Engineer: The target is (4S)-4-hydroxy-5-phosphonooxypentane-2,3-dione isomerase.

Target sequence: MFAVVVTLNFDPATEDEFMPLMRENVRATFHNEPGCHQFDLCTDPDRPGEVFLYETYEDAAAFQTHLKTPHFLAFDAAVQHLVTGRDVRTFVNVSAHPNPNAATQ

Starting antibody Fv, numbered sequentially along each chain: VH: QVQLVQSGAEVKKPGSSVKVSCKASGYTFNLDEISWVRQAPGQGLEWIGGIITLFENANYNAKFQGRVTITVDKSTTTAYMELSSLRSEDTAVYFCARSPEWILAGSMGVWGQGTTVTVSS VL: DIQMTQSPSSLSASVGDRVTITCKASQSIGKVFAWYQQKPGKAPKFLIYAATNRASGVPDRFSGSGSGTDFTLTISSLQPEDFATYFCQQGLSEPWTFGQGTKLEIK

Co-folded model of the target and the binder:
Amino acid sequence: MFAVVVTLNFDPATEDEFMPLMRENVRATFHNEPGCHQFDLCTDPDRPGEVFLYETYEDAAAFQTHLKTPHFLAFDAAVQHLVTGRDVRTFVNVSAHPNPNAATQ
Amino acid sequence: QVQLVQSGAEVKKPGSSVKVSCKASGYTFNLDEISWVRQAPGQGLEWIGGIITLFENANYNAKFQGRVTITVDKSTTTAYMELSSLRSEDTAVYFCARSPEWILAGSMGVWGQGTTVTVSS
Amino acid sequence: DIQMTQSPSSLSASVGDRVTITCKASQSIGKVFAWYQQKPGKAPKFLIYAATNRASGVPDRFSGSGSGTDFTLTISSLQPEDFATYFCQQGLSEPWTFGQGTKLEIK
């Protein structure tokens, strides 16, 4: 499992333009990429103009594939003039702990 | 302040190989793509392949399948392109180019100065 | 592979002219499209990205437009330094492909 942690910044005044594009990227990634296992879009009202993404992929190659998908590249082009900051970290060792109370039987 | 500096011109015989280097300065390798593009005399631009520098696997134009290898050395911030089984039609200027990591993966914002490769008997 | 077709292949113009160069993609590429300027003996220079945005240091006389399959580069008032070859490029689907080039010459 391969994890990707992203913080994106944008001008809060452009939220109505940025957020629909981001939500479509999340939807397209989850529906079109079987190698994407998790894609959480996080926001906080105390930090306007910031989104946090927690993504997991089967492996590093699945994330490489994501970066070359048409839907990601179209998203990237569409938000280019809106993004003011970006931080990306990757993790090759992920210890996932399923909820012990979830129905697995 | 990002610069790409390529190795010098080369004259090669048909059937040999060439390895061109592309040293990046002004940043540490990350999610940006280093692409290799060639231009034959009087011709247009042709993408050979590229590598997202954080990863070790390159992607190639199928036209060059089996003849090209693209690698990076993160410790020296240098990318390499090796083209084997050279033919006279491989005579061209070879450029390396960098895109920002997740923005413009298919775009080439900074270019090296080019390396002339001449293939002749 | 996505093919990029430029028009015209060459163009003669005078300083001060308005010129338009077009590029057509063989399938929709949205806005994942760039223009480059190349002078003889030099590397290409990044000019327009995401179809419409000027790269850093590119003068306001350069503008890009288009989305989908049809793209245009406009130079509103030619300057002597603008005589060069211009290439379009799609970045949606590998292999990345370029148009054949448009050579802009002084009349």

Analyst: All structures and binding outcomes here are computer predictions, not measurements.

Engineer: In the first round, is heavy-chain L104F + light-chain Y49D tolerated without loss of affinity?

Analyst: Yes, and predicted affinity even improves. In CDR-H3, Leu104 makes a backbone hydrogen bond to target Asp76, whereas Phe104 rests against target Leu67, Phe72 and Arg86, plausibly good surroundings for an aromatic ring. Framework Asp49 keeps tyrosine's contact with target Gln80 and adds a hydrogen bond, and light-chain Asn53 bonds to Gln80 too. Either mutation could be responsible, and both enter the parent sequence.

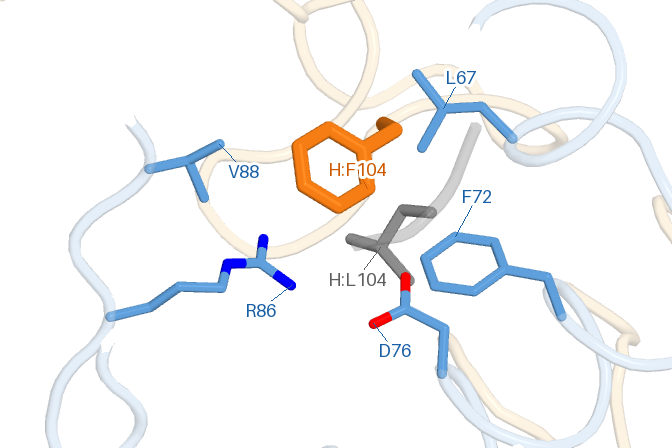
Heavy-chain L104F near target Leu67, Phe72 and Arg86, with the old binder overlaid on the new pose, the old side chain gray, the new one orange and target residues blue. In every panel, a dashed line is a polar contact in that particular model; the description keeps to bonds found in a majority of the models.

Engineer: State whether heavy-chain F55Y is favourable or unfavourable for binding.

Analyst: Unfavourable in the prediction, so Phe55 stays. This CDR-H2 ring lies against target Ala60, Phe63, Gln64 and Leu67. Tyrosine reaches target Phe2 but leaves Gln64 and Leu67, and heavy-chain Ile52 also loses Leu67. The added hydroxyl may shift the ring on this largely nonpolar helical surface.

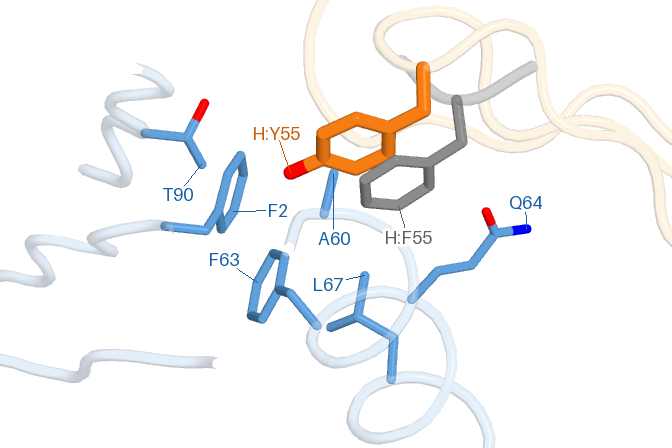
Heavy-chain F55Y beside target Phe2, Ala60, Phe63, Gln64 and Leu67.

Engineer: Does heavy-chain W102N + I103L with light-chain D49Y + L92I leave binding intact?

Analyst: Yes, and it improves modelled binding, so all four are carried forward. In CDR-H3, Trp102 lies against target Gly85 and Arg86, while Asn102 only grazes Arg86, and Leu103 meets target Gln80 more lightly than isoleucine does. Restored light-chain Tyr49 touches Gln80 without the hydrogen bond, and Ile92 in CDR-L3 stays on target Pro70. Although light-chain Ala50 gains Gln80, the contacts do not readily explain the improvement.

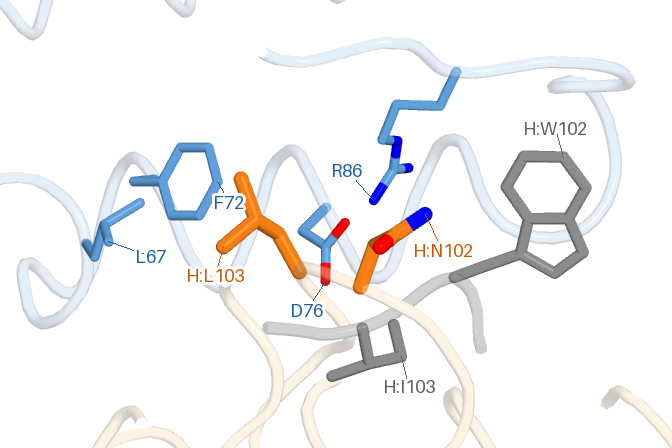
Heavy-chain W102N + I103L near target Asp76 and Arg86, with the old binder overlaid on the new pose.

Engineer: Is light-chain G30Y tolerated without loss of affinity?

Analyst: Yes, affinity is even predicted to rise, and Tyr30 joins the parent sequence. Glycine at this CDR-L1 position has no lasting contact with the target, while tyrosine reaches target Ala74. Alanine's small side chain probably leaves room for a ring to lie against the helix.

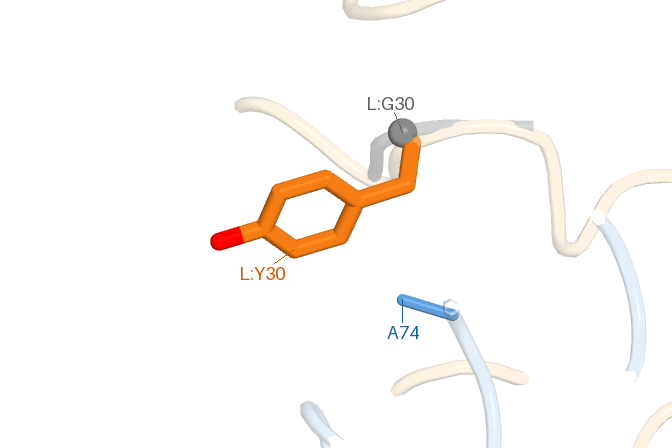
Light-chain G30Y beside target Ala74.

Engineer: Is heavy-chain F55Q + light-chain A50N favourable or unfavourable?

Analyst: Strongly unfavourable for predicted binding, and neither is kept. Of the target residues under Phe55, glutamine retains only Ala60. In CDR-L2, Asn50 keeps target Ala77 but loses Gln80. Both put polar amides where nonpolar groups sit against the target, a likely cost, though their shares cannot be separated.

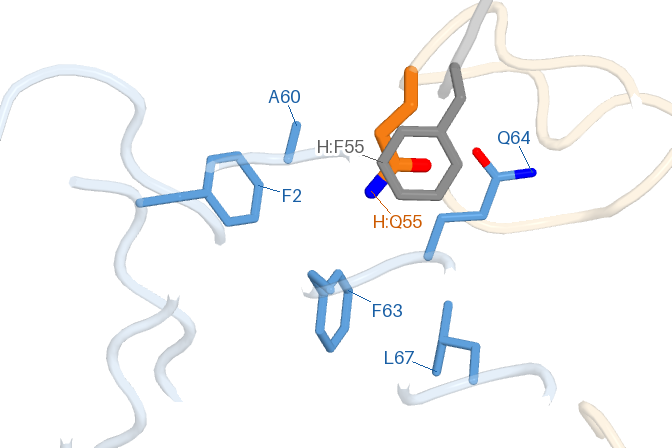
Heavy-chain F55Q with target Ala60, Phe63, Gln64 and Leu67.

Engineer: Does heavy-chain N59W leave binding intact?

Analyst: No, it impairs computed binding, so the parent sequence stands. Asn59 in CDR-H2 only brushes target Gln64 and Lys68, and tryptophan settles against both. However, heavy-chain Ile52 loses Lys68 and heavy-chain Phe55 loses target Leu67, suggesting that the bulky ring gains its contacts at its neighbours' expense.

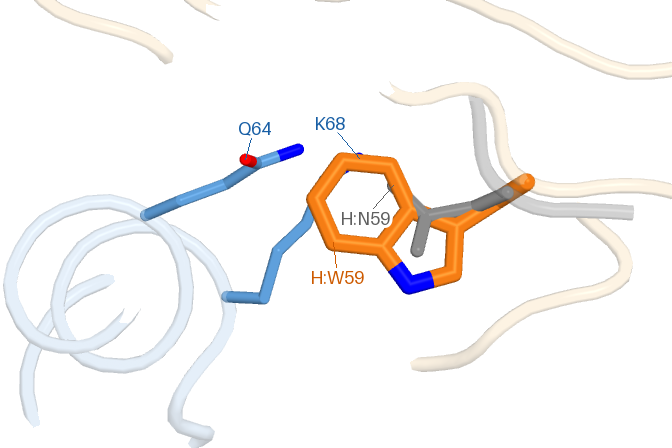
Heavy-chain N59W beside target Gln64 and Lys68.

Engineer: Is heavy-chain I52W + L103Y tolerated without loss of affinity?

Analyst: No, predicted affinity falls, and the pair is dropped. Trp52 in CDR-H2 keeps isoleucine's contacts with target Leu67 and Lys68, and Tyr103 extends from target Gln80 to Asp76 and Ala77. Yet heavy-chain Phe55 again loses Leu67. The larger rings may disturb the fit, but neither can be blamed alone.

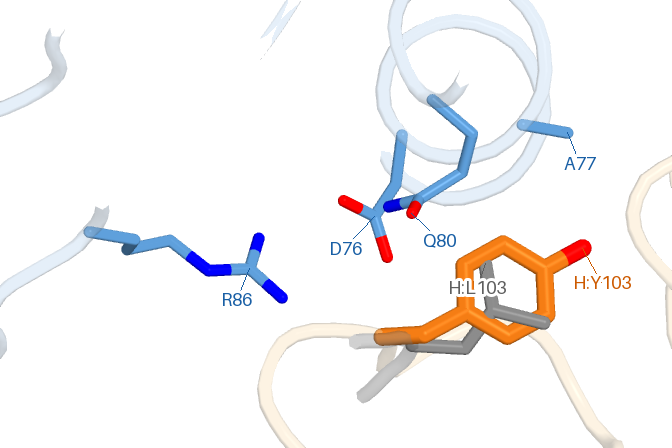
Heavy-chain L103Y with target Asp76, Ala77 and Gln80.

Engineer: State whether light-chain V32M is favourable or unfavourable for binding.

Analyst: Unfavourable by a large predicted margin, so Val32 remains. This CDR-L1 valine sits on target Leu73, and methionine spreads onto Ala74 and Ala77 as well. Meanwhile light-chain Tyr30 loses Ala74, and light-chain Ala50 loses target Ala77 and Gln80. The longer side chain seems to crowd a surface that is already covered.

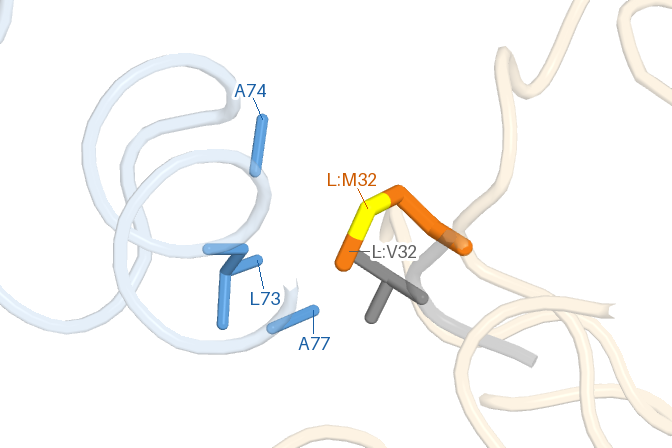
Light-chain V32M beside target Leu73, Ala74 and Ala77.

Engineer: Does light-chain Y30N leave binding intact?

Analyst: No, binding is expected to weaken, and Tyr30 is retained. Asparagine still touches target Ala74, but light-chain Val32 moves from target Leu73 to Ala74, and light-chain Ala50 loses target Gln80. A small amide probably supports this arrangement less well than a broad ring.

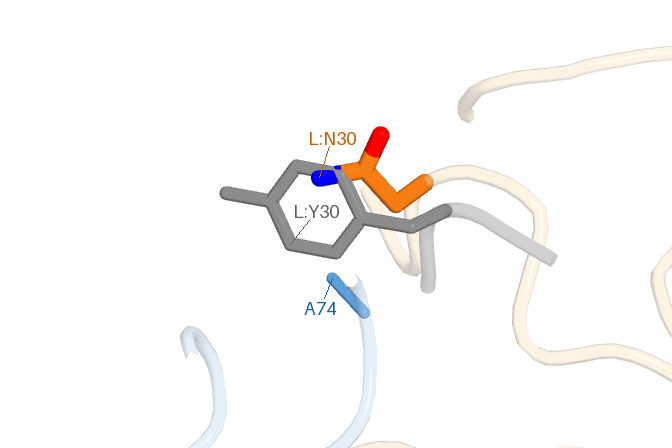
Light-chain Y30N beside target Ala74.

Engineer: Is heavy-chain N57T + light-chain N53S tolerated?

Analyst: Yes, with predicted affinity about unchanged, so the parent sequence stays as it is. Thr57 in CDR-H2 preserves asparagine's backbone hydrogen bond to target Gln64. Asn53 in CDR-L2 only skims target Gln80 and Gln80's neighbour His81, so little seems to be sacrificed when serine makes no lasting contact.

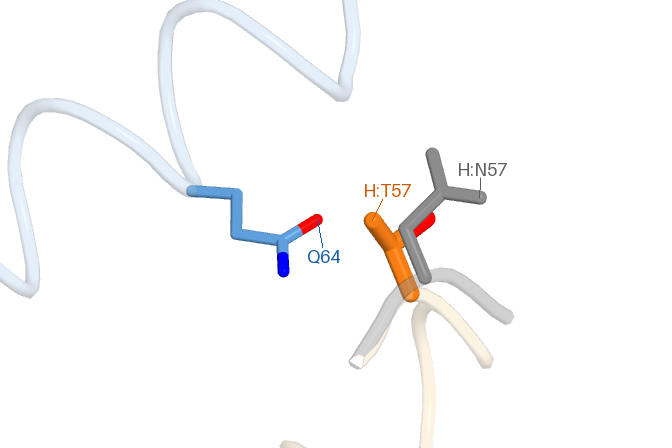
Heavy-chain N57T beside target Gln64.

Engineer: Is heavy-chain F29S favourable or unfavourable for binding?

Analyst: Neither; it looks neutral in the prediction and is not adopted. Neither residue at this CDR-H1 position steadily touches the target, which may explain the indifference. Heavy-chain Ile52 loses target Lys68 without evident cost.

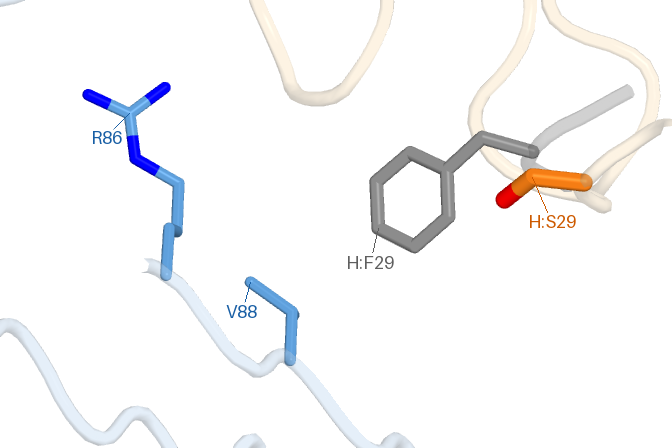
Heavy-chain F29S with target Arg86 and Val88.

Engineer: Does light-chain Y30P + E94D leave binding intact?

Analyst: No, it severely impairs modelled binding, and both are discarded. Pro30 still meets target Ala74. Asp94 in CDR-L3 keeps the salt bridge to target Lys68 but lacks the longer glutamate's packing against it, and heavy-chain Phe104 loses target Leu67. The shorter acid, the missing ring or proline's constraint on the loop could each contribute.

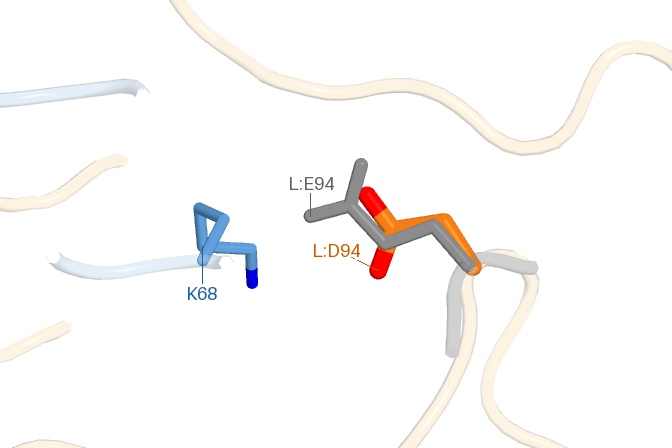
Light-chain E94D beside target Lys68.

Engineer: Is heavy-chain I52L + N57S + L103F with light-chain Y30L tolerated without loss of affinity?

Analyst: No, computed affinity drops, so none is kept. On the heavy chain, Leu52 trades target Leu67 for Gln64, Ser57 replaces the backbone bond to Gln64 with another hydrogen bond, and Phe103 stays on target Gln80. Light-chain Leu30 scarcely reaches target Ala74. With heavy-chain Phe55 also leaving Leu67, poorer coverage of Leu67 and Ala74 is a plausible cause.

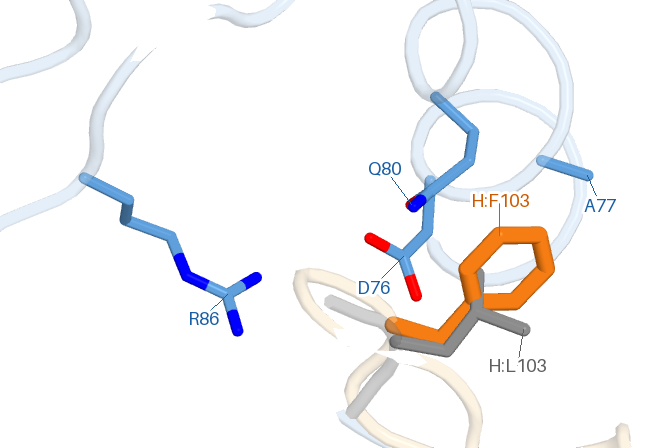
Heavy-chain L103F with target Asp76, Ala77, Gln80 and Arg86.

Engineer: State whether heavy-chain F55L + N102Y + F104G with light-chain Y30H is favourable or unfavourable.

Analyst: Very unfavourable for predicted binding, and the parent sequence stands. On the heavy chain, Gly104 keeps the backbone hydrogen bond to target Asp76 but has no ring to cover target Leu67, Phe72 and Arg86. Tyr102 takes over that patch, without the backbone bonds that Asn102 makes to target Gln80 and Arg86 in the current parent sequence. Leu55 loses target Ala60, Phe63 and Leu67, while light-chain His30 stays on target Ala74. Removing both phenylalanines probably matters, though no mutation is isolated.

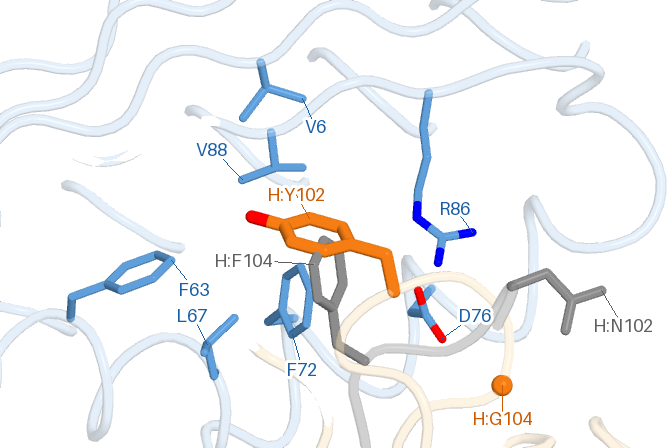
Heavy-chain N102Y + F104G near target Leu67, Phe72, Asp76 and Arg86, with the old binder overlaid on the new pose.

Engineer: Does heavy-chain N59M + L103I with light-chain Y49V + I92V leave binding intact?

Analyst: No, predicted binding weakens, and the set is dropped. Heavy-chain Met59 gains firmer contact with target Lys68, heavy-chain Ile103 keeps target Gln80, and light-chain Val92 keeps target Pro70. Light-chain Val49, however, hardly reaches Gln80, and neighbouring Ala50 loses it. Thinner packing there may outweigh a new hydrogen bond from light-chain Asn53.

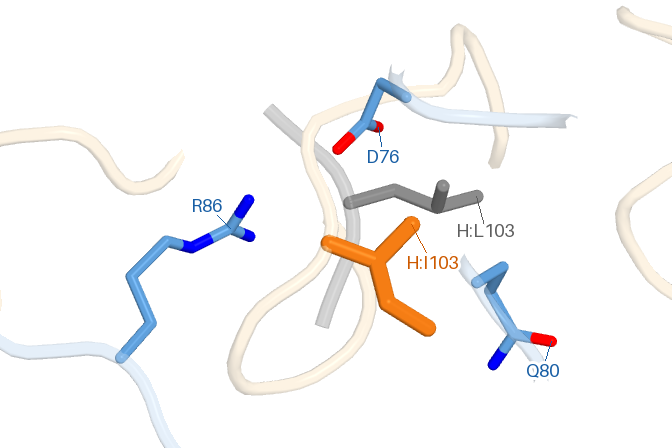
Heavy-chain L103I with target Asp76, Gln80 and Arg86.

Engineer: Is heavy-chain I52N tolerated without loss of affinity?

Analyst: No, modelled affinity declines, so Ile52 stays. Isoleucine lies against target Leu67 and Lys68, while asparagine merely brushes target Gln64, and heavy-chain Phe55 slips off Leu67. A polar amide is probably a poor partner for leucine and the hydrocarbon stem of lysine.

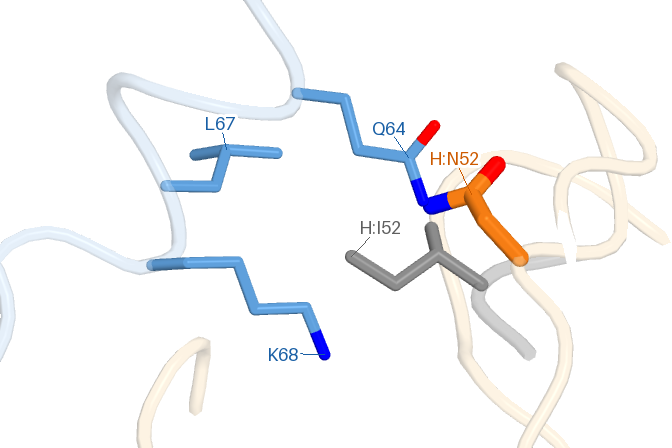
Heavy-chain I52N beside target Gln64, Leu67 and Lys68.

Engineer: Which design comes out best overall?

Analyst: The one carrying heavy-chain W102N + I103L + L104F and light-chain G30Y + L92I, with light-chain position 49 back at tyrosine. It is predicted to bind far better than the starting design, with a confidently modelled interface.

Final sequence: VH: QVQLVQSGAEVKKPGSSVKVSCKASGYTFNLDEISWVRQAPGQGLEWIGGIITLFENANYNAKFQGRVTITVDKSTTTAYMELSSLRSEDTAVYFCARSPENLFAGSMGVWGQGTTVTVSS VL: DIQMTQSPSSLSASVGDRVTITCKASQSIYKVFAWYQQKPGKAPKFLIYAATNRASGVPDRFSGSGSGTDFTLTISSLQPEDFATYFCQQGISEPWTFGQGTKLEIK

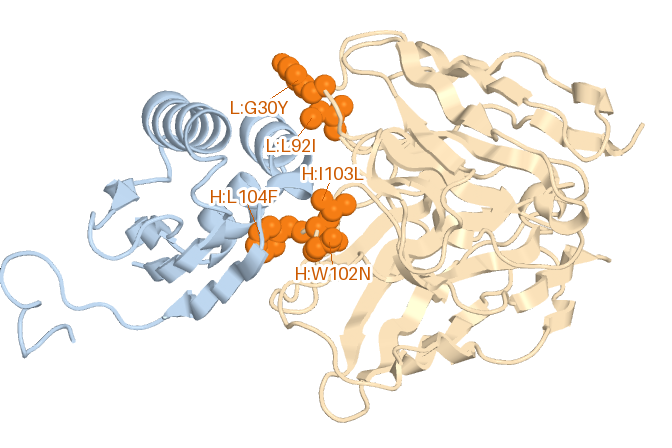
The whole final complex, with the target pale blue, the binder pale orange and side chains that differ from the start as orange spheres.

Engineer: What does this target want from a binder?

Analyst: The predictions favour close nonpolar packing around target Leu67, supplied by heavy-chain Ile52, Phe55 and Phe104. Even an added hydroxyl at position 55 is costly. Target Lys68 pairs with two acids, heavy-chain Glu33 and light-chain Glu94, while backbone hydrogen bonds link heavy-chain positions 57, 102 and 104 to the target.

On the light chain, they favour tyrosine at position 30 over target Ala74, compact Val32 on target Leu73 and an aliphatic residue at 92 on target Pro70. Light-chain Tyr49 and Ala50 join heavy-chain Leu103 around target Gln80, though these positions, like light-chain 92 and 94 and heavy-chain 102 and 104, change only in combinations. Heavy-chain positions 29 and 57 and light-chain 53 show some latitude.

The predictions argue against polar replacements at heavy-chain 52 and 55, and against extra bulk at heavy-chain 59 or light-chain 32, where new contacts come with the loss of neighbouring ones.